The target was a glutaredoxin domain-containing protein from Chloroflexota, possibly a single domain of a longer chain.

Target sequence: MDRELVMYVRDSYCPGVALARDLLTRYQIPYREVSIDSDPANADRLKAWTHGYSVPTLILAHPGADTPYTDFLPRPTDRSIKGYDRGPMITEPNNRDLENWLHKNGFLDKPYSR

The site comprised two stretches of the target. One ran from helical T25, R26 and Y27 through a loop of Q28, I29, P30 and Y31 to strand residue E33. The other was a loop from G106 to Y112.

The binder was an antibody Fv with these starting sequences: VH: QVQLQQSGPRLVRPSQTLSLTCAISGDSVSNVWVSWSWIRQSPSRGLEWLGRTFYANKWVNYYAVSVKSRITVNPDTSRNQFTLQLNSVTPEDTALYYCARAARIRARIQVFDYWGQGTLVTVSS VL: QSALTQPASVSGSPGQSITISCTGTSSDLGDDAYVSWYQQHPDKAPKVLLYDVDKRPSGVSSRFSGSKSGNTASLTISGLQAEDQADYHCSSQPDPLRWVFGGGTKLTVL

Folding the sequences together gives this model.
């Protein structure tokens, strides 16, 4: 795999992080967590990307890297950043947004049609 | 190239713990693209998936509801193996036990592509 | 008993086609479930025959085909050969976490 899934998290409980963890685990999608509480550099990057400390934020990175592997779209001006597909980055997705983003990026196949 | 070699006792007394080991060569137990399962086979129930362990961000286990209260599957990265512990066994746990690797064919679809040789475990006094 | 129901045995003559059924509940074999089939010769571990209902791994003959309708999956073997005599197991992955299996079907080639 030439890209790594990295999830920015906090040490304290966050419902959005818990939901993302559950989804990634259920599908056995390999990923790495970086905590913004344990390393100020992680917090600085997240603030630059989201203009806050919004977790979870998921990125696609080169293996071992903590930054996106390619350029990403700027923060949207006409909607919430939550669930907005920025290319190699998505912030505070709900389960549907996360599944769609993972599918688009080759980490998840679509479910069977009913 | 991937081989799974099972070991452990073949006779276990009722109420004791059944313990089996599956040693892996040609792959790593921490390979994030596969998972490691125990499956048993008996004439009355056929094949029965018991549980799995895998690494994604941390070690994760899932167990079949029928054995969830009695089963533990543990990875051992230093020895490149994984183990089954099934507590409080009864004669109904008599079966041919297999360890198996599940490989991801698609993002959500996994199939058992490598199996151990099987260990017939009899639970009897 | 087994979560999925298969006939205990089926038989056929060389050259014929046979079909093995596999039925479960909607939670075990419904629309979201991924079905696989395994072939097991005597004293051997099972070997994957079909996955995702009808997909064949490399090296599996096109004589093996699969289908699924409602809560029933089917394995069809056309052009039956002596080496097809084996046990056949259906398996379902109802969600990414777990697997359930059928009781197995012994195929006899007469």
């Amino acid at each position: 795999m030439d890209r790594e899934l990295v999830m920015y998290v906090r040490d304290s409980y966050c419902p959005g992080v818990a939901l993302a963890r559950d989804l990634l685990t259920r599908y056995q999608i390999p990923y790495r967590e970086v905590s913004i509480d344990s390393d100020p550099a992680n917090a600085d990057r997240l603030k630059a990307w989201t203009h806050g400390y919004s977790v979870p934020t998921l990125i696609l990175a080169h293996p071992g890297a903590d930054t996106p592997y390619t350029d990403f779209l700027p923060r949207p001006t006409d909607r919430s950043i939550k669930g907005y597909d920025r290319g190699p980055m998505i912030t505070e997705p709900n389960n549907r947004d996360l599944e769609n983003w993972l599918h688009k990026n080759g980490f998840l196949d679509k479910p069977y049609s009913r | 190239q991937v081989q799974l070699q099972q070991s452990g006792p073949r006779l276990v007394r009722p109420s004791q713990t059944l313990s089996l080991t599956c040693a892996i060569s040609g792959d790593s137990v921490s390979n994030v693209w596969v998972s490691w399962s125990w499956i048993r086979q008996s004439p009355s129930r056929g094949l029965e998936w018991l549980g799995r362990t895998f690494y994604a961000n941390k070690w994760v286990n899932y167990y079949a509801v029928s054995v969830k209260s009695r089963i533990t599957v543990n990875p051992d990265t230093s020895r490149n193996q994984f183990t089954l512990q099934l507590n409080s066994v009864t004669p109904e746990d008599t079966a041919l036990y297999y360890c198996a690797r599940a490989a991801r064919i698609r993002a959500r679809i996994q199939v058992f592509d490598y199996w151990g040789q099987g260990t017939l475990v009899t639970v009897s006094s | 008993q087994s979560a999925l129901t298969q006939p205990a045995s089926v038989s056929g003559s060389p050259g014929q086609s046979i079909t093995i059924s596999c039925t479960g509940t909607s939670s075990d074999l419904g629309d979201d479930a991924y079905v696989s089939w395994y072939q097991q010769h005597p004293d051997k571990a099972p070997k994957v025959l079909l996955y995702d209902v009808d997909k064949r791994p490399s090296g599996v003959s096109s004589r093996f085909s699969g289908s699924k309708s409602g809560n029933t999956a089917s394995l069809t073997i056309s052009g039956l050969q002596a080496e097809d005599q084996a046990d056949y197991h259906c398996s379902s992955q109802p969600d990414p976490l777990r697997w359930v299996f059928g009781g197995g079907t012994k195929l006899t080639v007469l």

Binder residues carry the label VH or VL and are numbered sequentially along each chain. All structures were computed models, and the binding outcomes were predictions drawn from them, not measurements. Each design was compared with its parent, the best design up to that point.

Changing S to V at VH position 35 and R to L at VH position 52 yielded a binder predicted to grip the target less firmly than the starting Fv. Neither Fv could be placed reliably on the target, so no contacts explained the difference. Both changes were dropped.

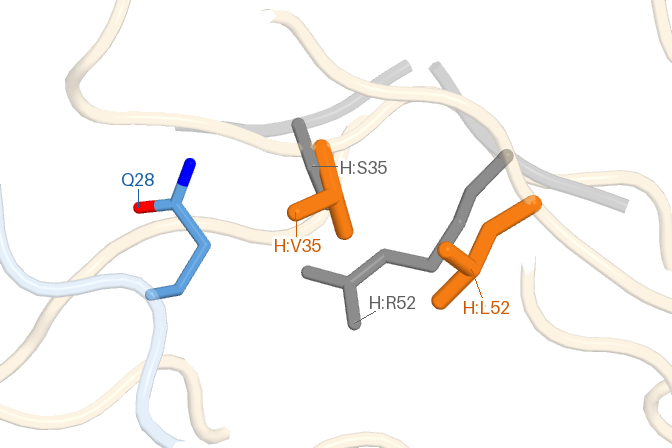
S to V at VH position 35 and R to L at VH position 52, with old side chains in gray, new ones in orange and target Q28 in blue. Here and below, any dashes link polar atoms that lie close in one sampled model; the text follows the consensus of the predictions, so the two can differ.

All told, the design with A to V at VH position 56 was predicted to bind more strongly, and it became the parent. The model now showed a defined complex, in which this CDR-H2 valine lay against target Q28, I29, P30 and Y31 and formed a main-chain hydrogen bond with the Y31 backbone. Its added nonpolar surface probably helped seat the loop.

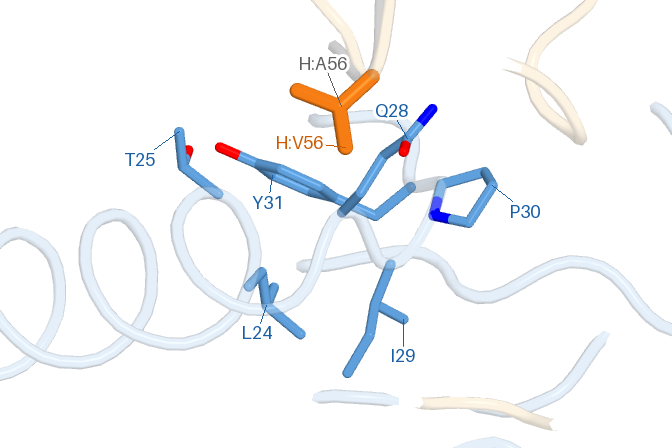
A to V at VH position 56, with target Q28 through Y31.

As far as predicted binding went, V to Y at VH position 56 with A to N at VH position 107 was severely detrimental. The valine had rested on the target's Q28 loop, while the CDR-H3 alanine had touched target L108 and D109, bonding to the latter through its backbone. Afterward, no dependable binding geometry remained. Either larger side chain might have crowded the interface, and neither was kept.

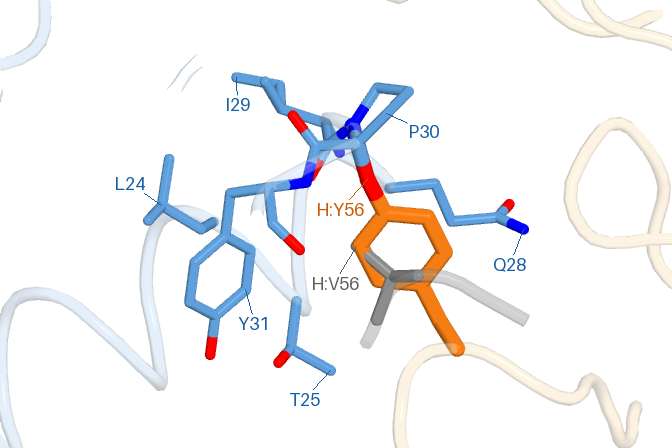
V to Y at VH position 56, with target T25 and Q28 through Y31.

With R to T at VH position 108 and D to W at VL position 32 present, the binder's modeled hold tightened. The arginine had leaned on target P111, whereas threonine met L108 and hydrogen-bonded to D109 through both backbone and side chain. In CDR-L1, an aspartate that only grazed target Y112 and R114 gave way to an indole lying against K110 and P111. Either change could have contributed, and both were carried forward.

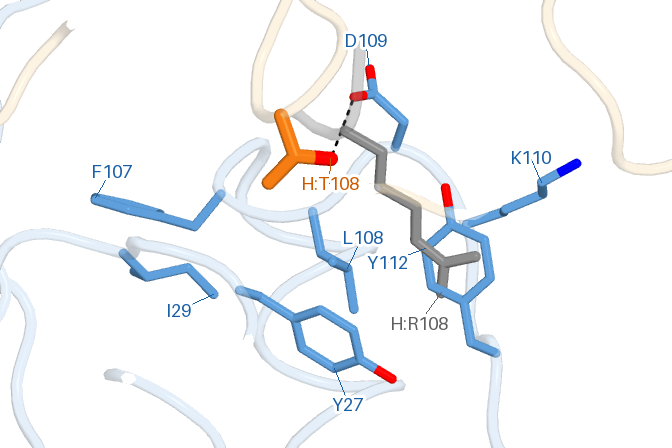
R to T at VH position 108, with target L108, D109 and K110.

Changing T to S at VH position 108 yielded a binder expected to grip less firmly than the parent. Serine still hydrogen-bonded to target D109 but no longer touched L108, and the backbone bond from VH A107 to D109 disappeared. A hydroxyl alone thus seemed insufficient without the packing of threonine's methyl group. Threonine stayed.

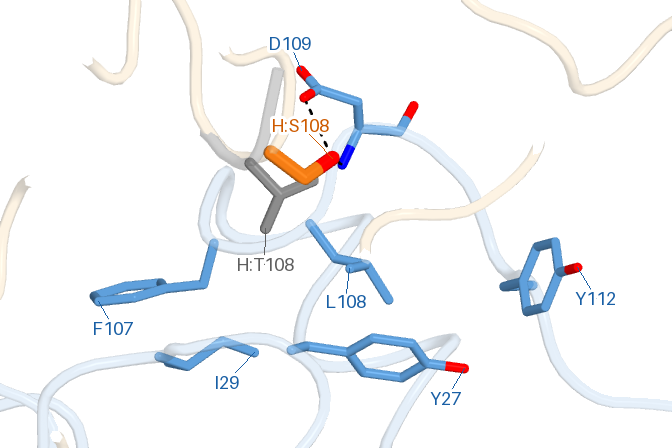
T to S at VH position 108, with target F107, L108 and D109.

On balance, the design with V to I at VH position 56 was computed to bind more strongly, and it was adopted. In the parent, valine had touched target T25, Q28 and Y31, of which isoleucine kept T25 and Q28. Elsewhere, VL W32 gained hydrogen bonds to the backbone of target K110 and P111, along with contact with Y112. A slightly larger aliphatic group may have fitted better, although the local contacts did not explain the gain.

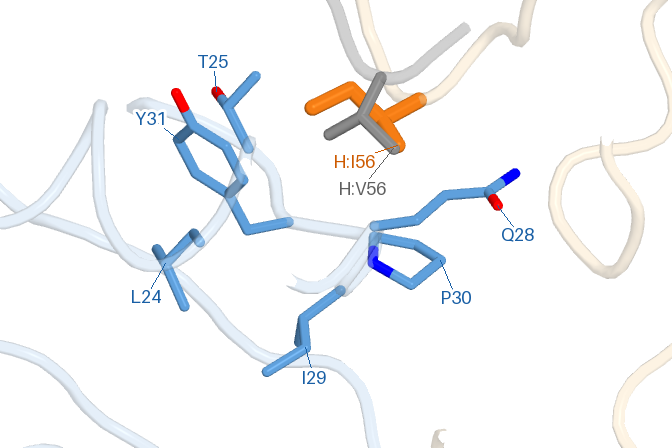
V to I at VH position 56, with target T25, Q28 and Y31.

For predicted binding, R to G at VH position 52 with T to I at VH position 108 was detrimental, and the parent stood. Glycine gave up a glancing contact with target R26. Isoleucine pressed against target Y27 and D109 but made none of threonine's hydrogen bonds, and the backbones of VH V32 and VH V34 lost their bonds to target Q28. The missing polar contacts were a plausible cause, though the cost could not be divided between the changes.

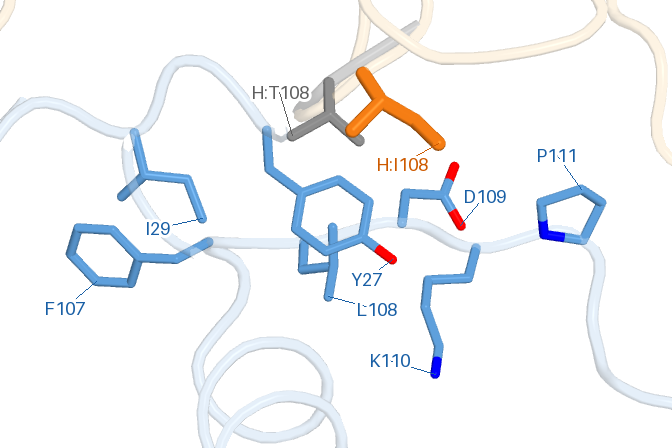
T to I at VH position 108, with target Y27, L108 and D109.

Once L to T at VL position 97 was present, the predicted hold tightened, and the change was retained. Both side chains lay against target R26, while a salt bridge from VH R106 to target D109 was lost. The contacts offered no clear explanation, although a small polar residue in CDR-L3 might suit a charged neighbor better than leucine.

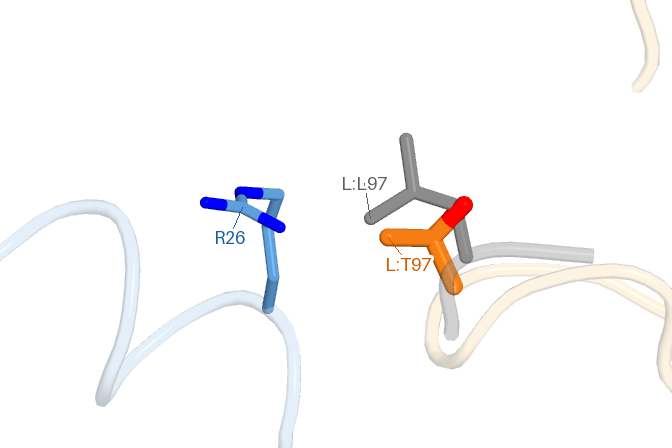
L to T at VL position 97, with target R26.

Changing N to Y at VH position 57 produced a binder modeled to grip less firmly than the parent. Tyrosine preserved contact with target Y31 but not asparagine's hydrogen bond to its backbone. VH K58 also let go of target T25, although the VH R106 salt bridge returned. Aromatic bulk apparently could not replace a well-placed amide, and asparagine remained.

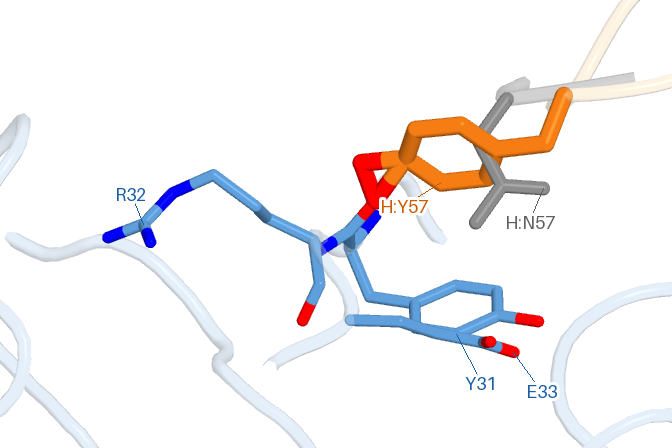
N to Y at VH position 57, with target Y31, R32 and E33.

All told, the design with A to E at VL position 33 and D to L at VL position 95 was predicted to bind far more weakly, and it was discarded. Glutamate formed a salt bridge with target K110, which alanine had scarcely reached, but leucine lost aspartate's contact with target Y112. VL W32 gained packing, while VH V32 parted from target P30 and VH K58 from T25. The losses presumably outweighed the new charge pair, but neither change could be blamed alone.

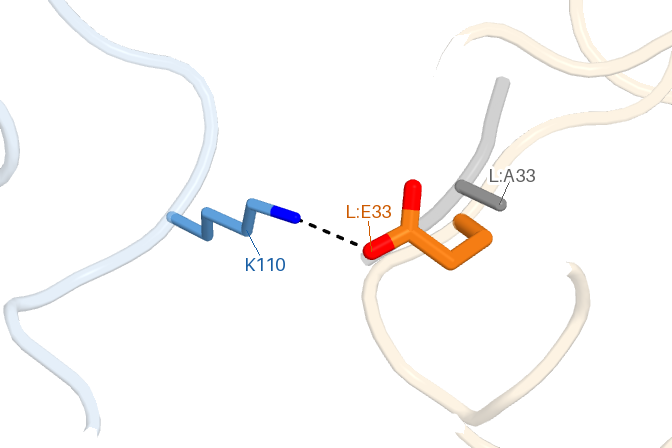
A to E at VL position 33 beside target K110, with the old binder superimposed on the new pose.

As far as computed binding went, V to Q at VH position 34 with D to V at VL position 31 was roughly neutral, so the parent was kept. VH position 34 bonded to target Q28 through its backbone in both designs, which may explain its tolerance. VL position 31 gave up only a marginal contact with target K110. Elsewhere, the VH R106 salt bridge formed as VL W32 lost its bonds to K110.

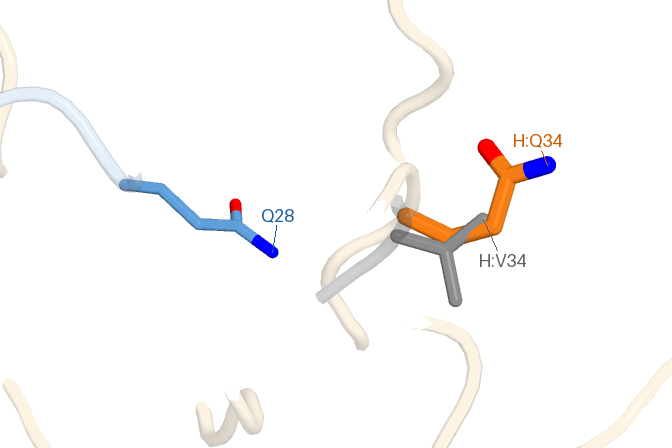
V to Q at VH position 34, with target Q28.

Provided V to T at VH position 60 and Q to F at VH position 110 were both present, the expected hold tightened, and the pair was carried forward. Threonine touched target T25 as valine had, while phenylalanine exchanged a hydrogen bond to target Q28 for packing against it. VH F54 and VH R104 gained contact with target T25 and P30, respectively, as VH N57 and VH K58 lost contacts. Closer packing around Q28 was a possible reason, though neither change was tested alone.

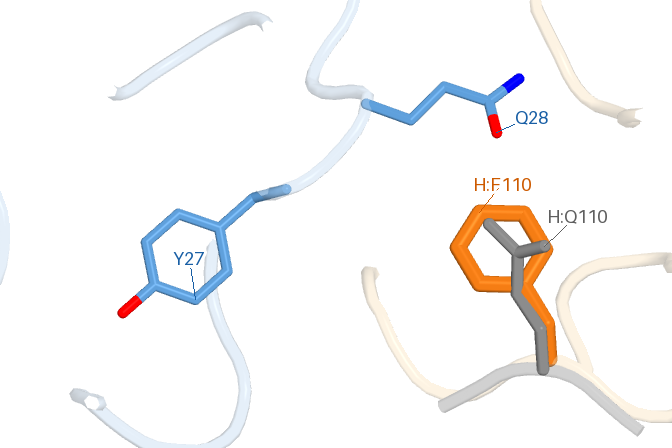
Q to F at VH position 110, with target Y27 and Q28.

Changing T to F at VH position 108 yielded a binder predicted to grip far less firmly, and the parent stood. The ring touched target Y27, L108 and D109, but threonine's hydrogen bonds to D109 vanished, as did the one from VH A107. A bulky side chain without a hydroxyl probably disrupted the close fit of CDR-H3 around this aspartate.

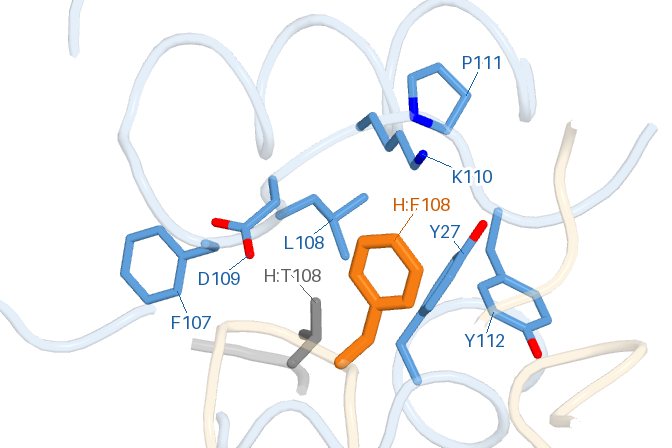
T to F at VH position 108, with target Y27, L108 and D109.

Overall, the design with W to S at VL position 32 was predicted to bind more weakly, so tryptophan stayed. Serine still touched target Y112 but lost the packing against K110 and the hydrogen bonds to K110 and P111. VL D95 also separated from Y112. This isolated change suggested that the indole contributed in its own right, as a broad surface and a hydrogen-bond donor.

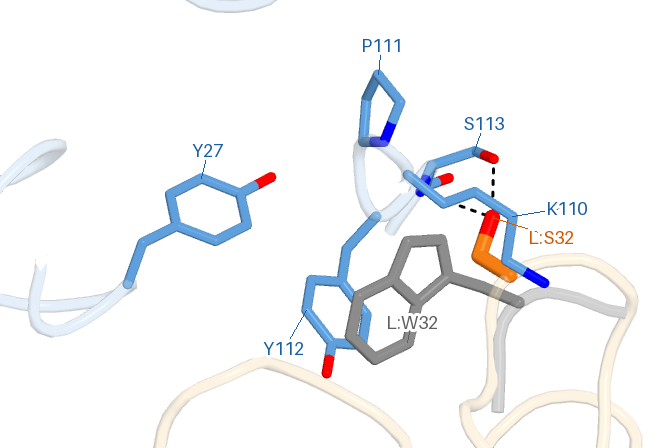
W to S at VL position 32, with target K110, P111 and Y112.

The best design of the series combined VH I56, T60, T108 and F110 with VL W32 and T97. It had a confidently modeled interface and was predicted to bind far more strongly than the starting Fv.

Its sequences: VH: QVQLQQSGPRLVRPSQTLSLTCAISGDSVSNVWVSWSWIRQSPSRGLEWLGRTFYINKWTNYYAVSVKSRITVNPDTSRNQFTLQLNSVTPEDTALYYCARAARIRATIFVFDYWGQGTLVTVSS VL: QSALTQPASVSGSPGQSITISCTGTSSDLGDWAYVSWYQQHPDKAPKVLLYDVDKRPSGVSSRFSGSKSGNTASLTISGLQAEDQADYHCSSQPDPTRWVFGGGTKLTVL

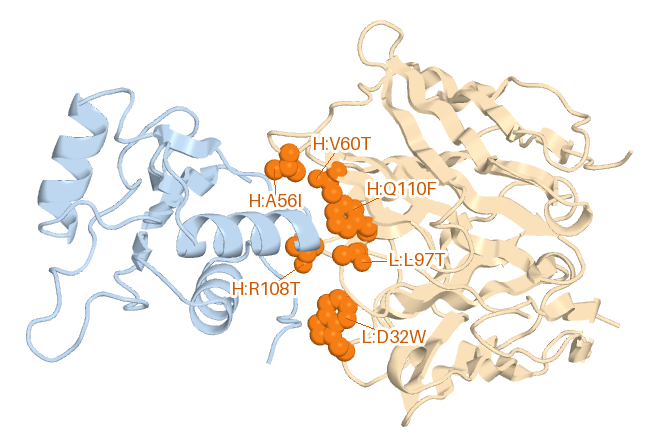
The whole final complex, with the target in pale blue, the binder in pale orange and side chains that differ from the start as orange spheres.

The predictions favored a binder that engaged both stretches of the site. Along target T25 to Y31, they preferred a branched aliphatic residue at VH position 56, best of all isoleucine, and an asparagine at VH position 57 to bond with the target backbone. VH T60 and F110 were favored as a pair. At target L108 and D109, VH position 108 did best with threonine, which offered both a hydroxyl and compact packing. Tryptophan at VL position 32 suited target K110 to Y112, and threonine was preferred over leucine at VL position 97, beside target R26.

The predictions argued against serine or phenylalanine at VH position 108, tyrosine at VH position 57 and serine at VL position 32. Paired changes gave less certain warnings against tyrosine at VH position 56 and against replacing VH R52, VH A107 or VL D95. Added salt bridges did not accompany better predicted binding, which appeared to depend more on closely fitted side chains and preserved hydrogen bonds to the target's loops.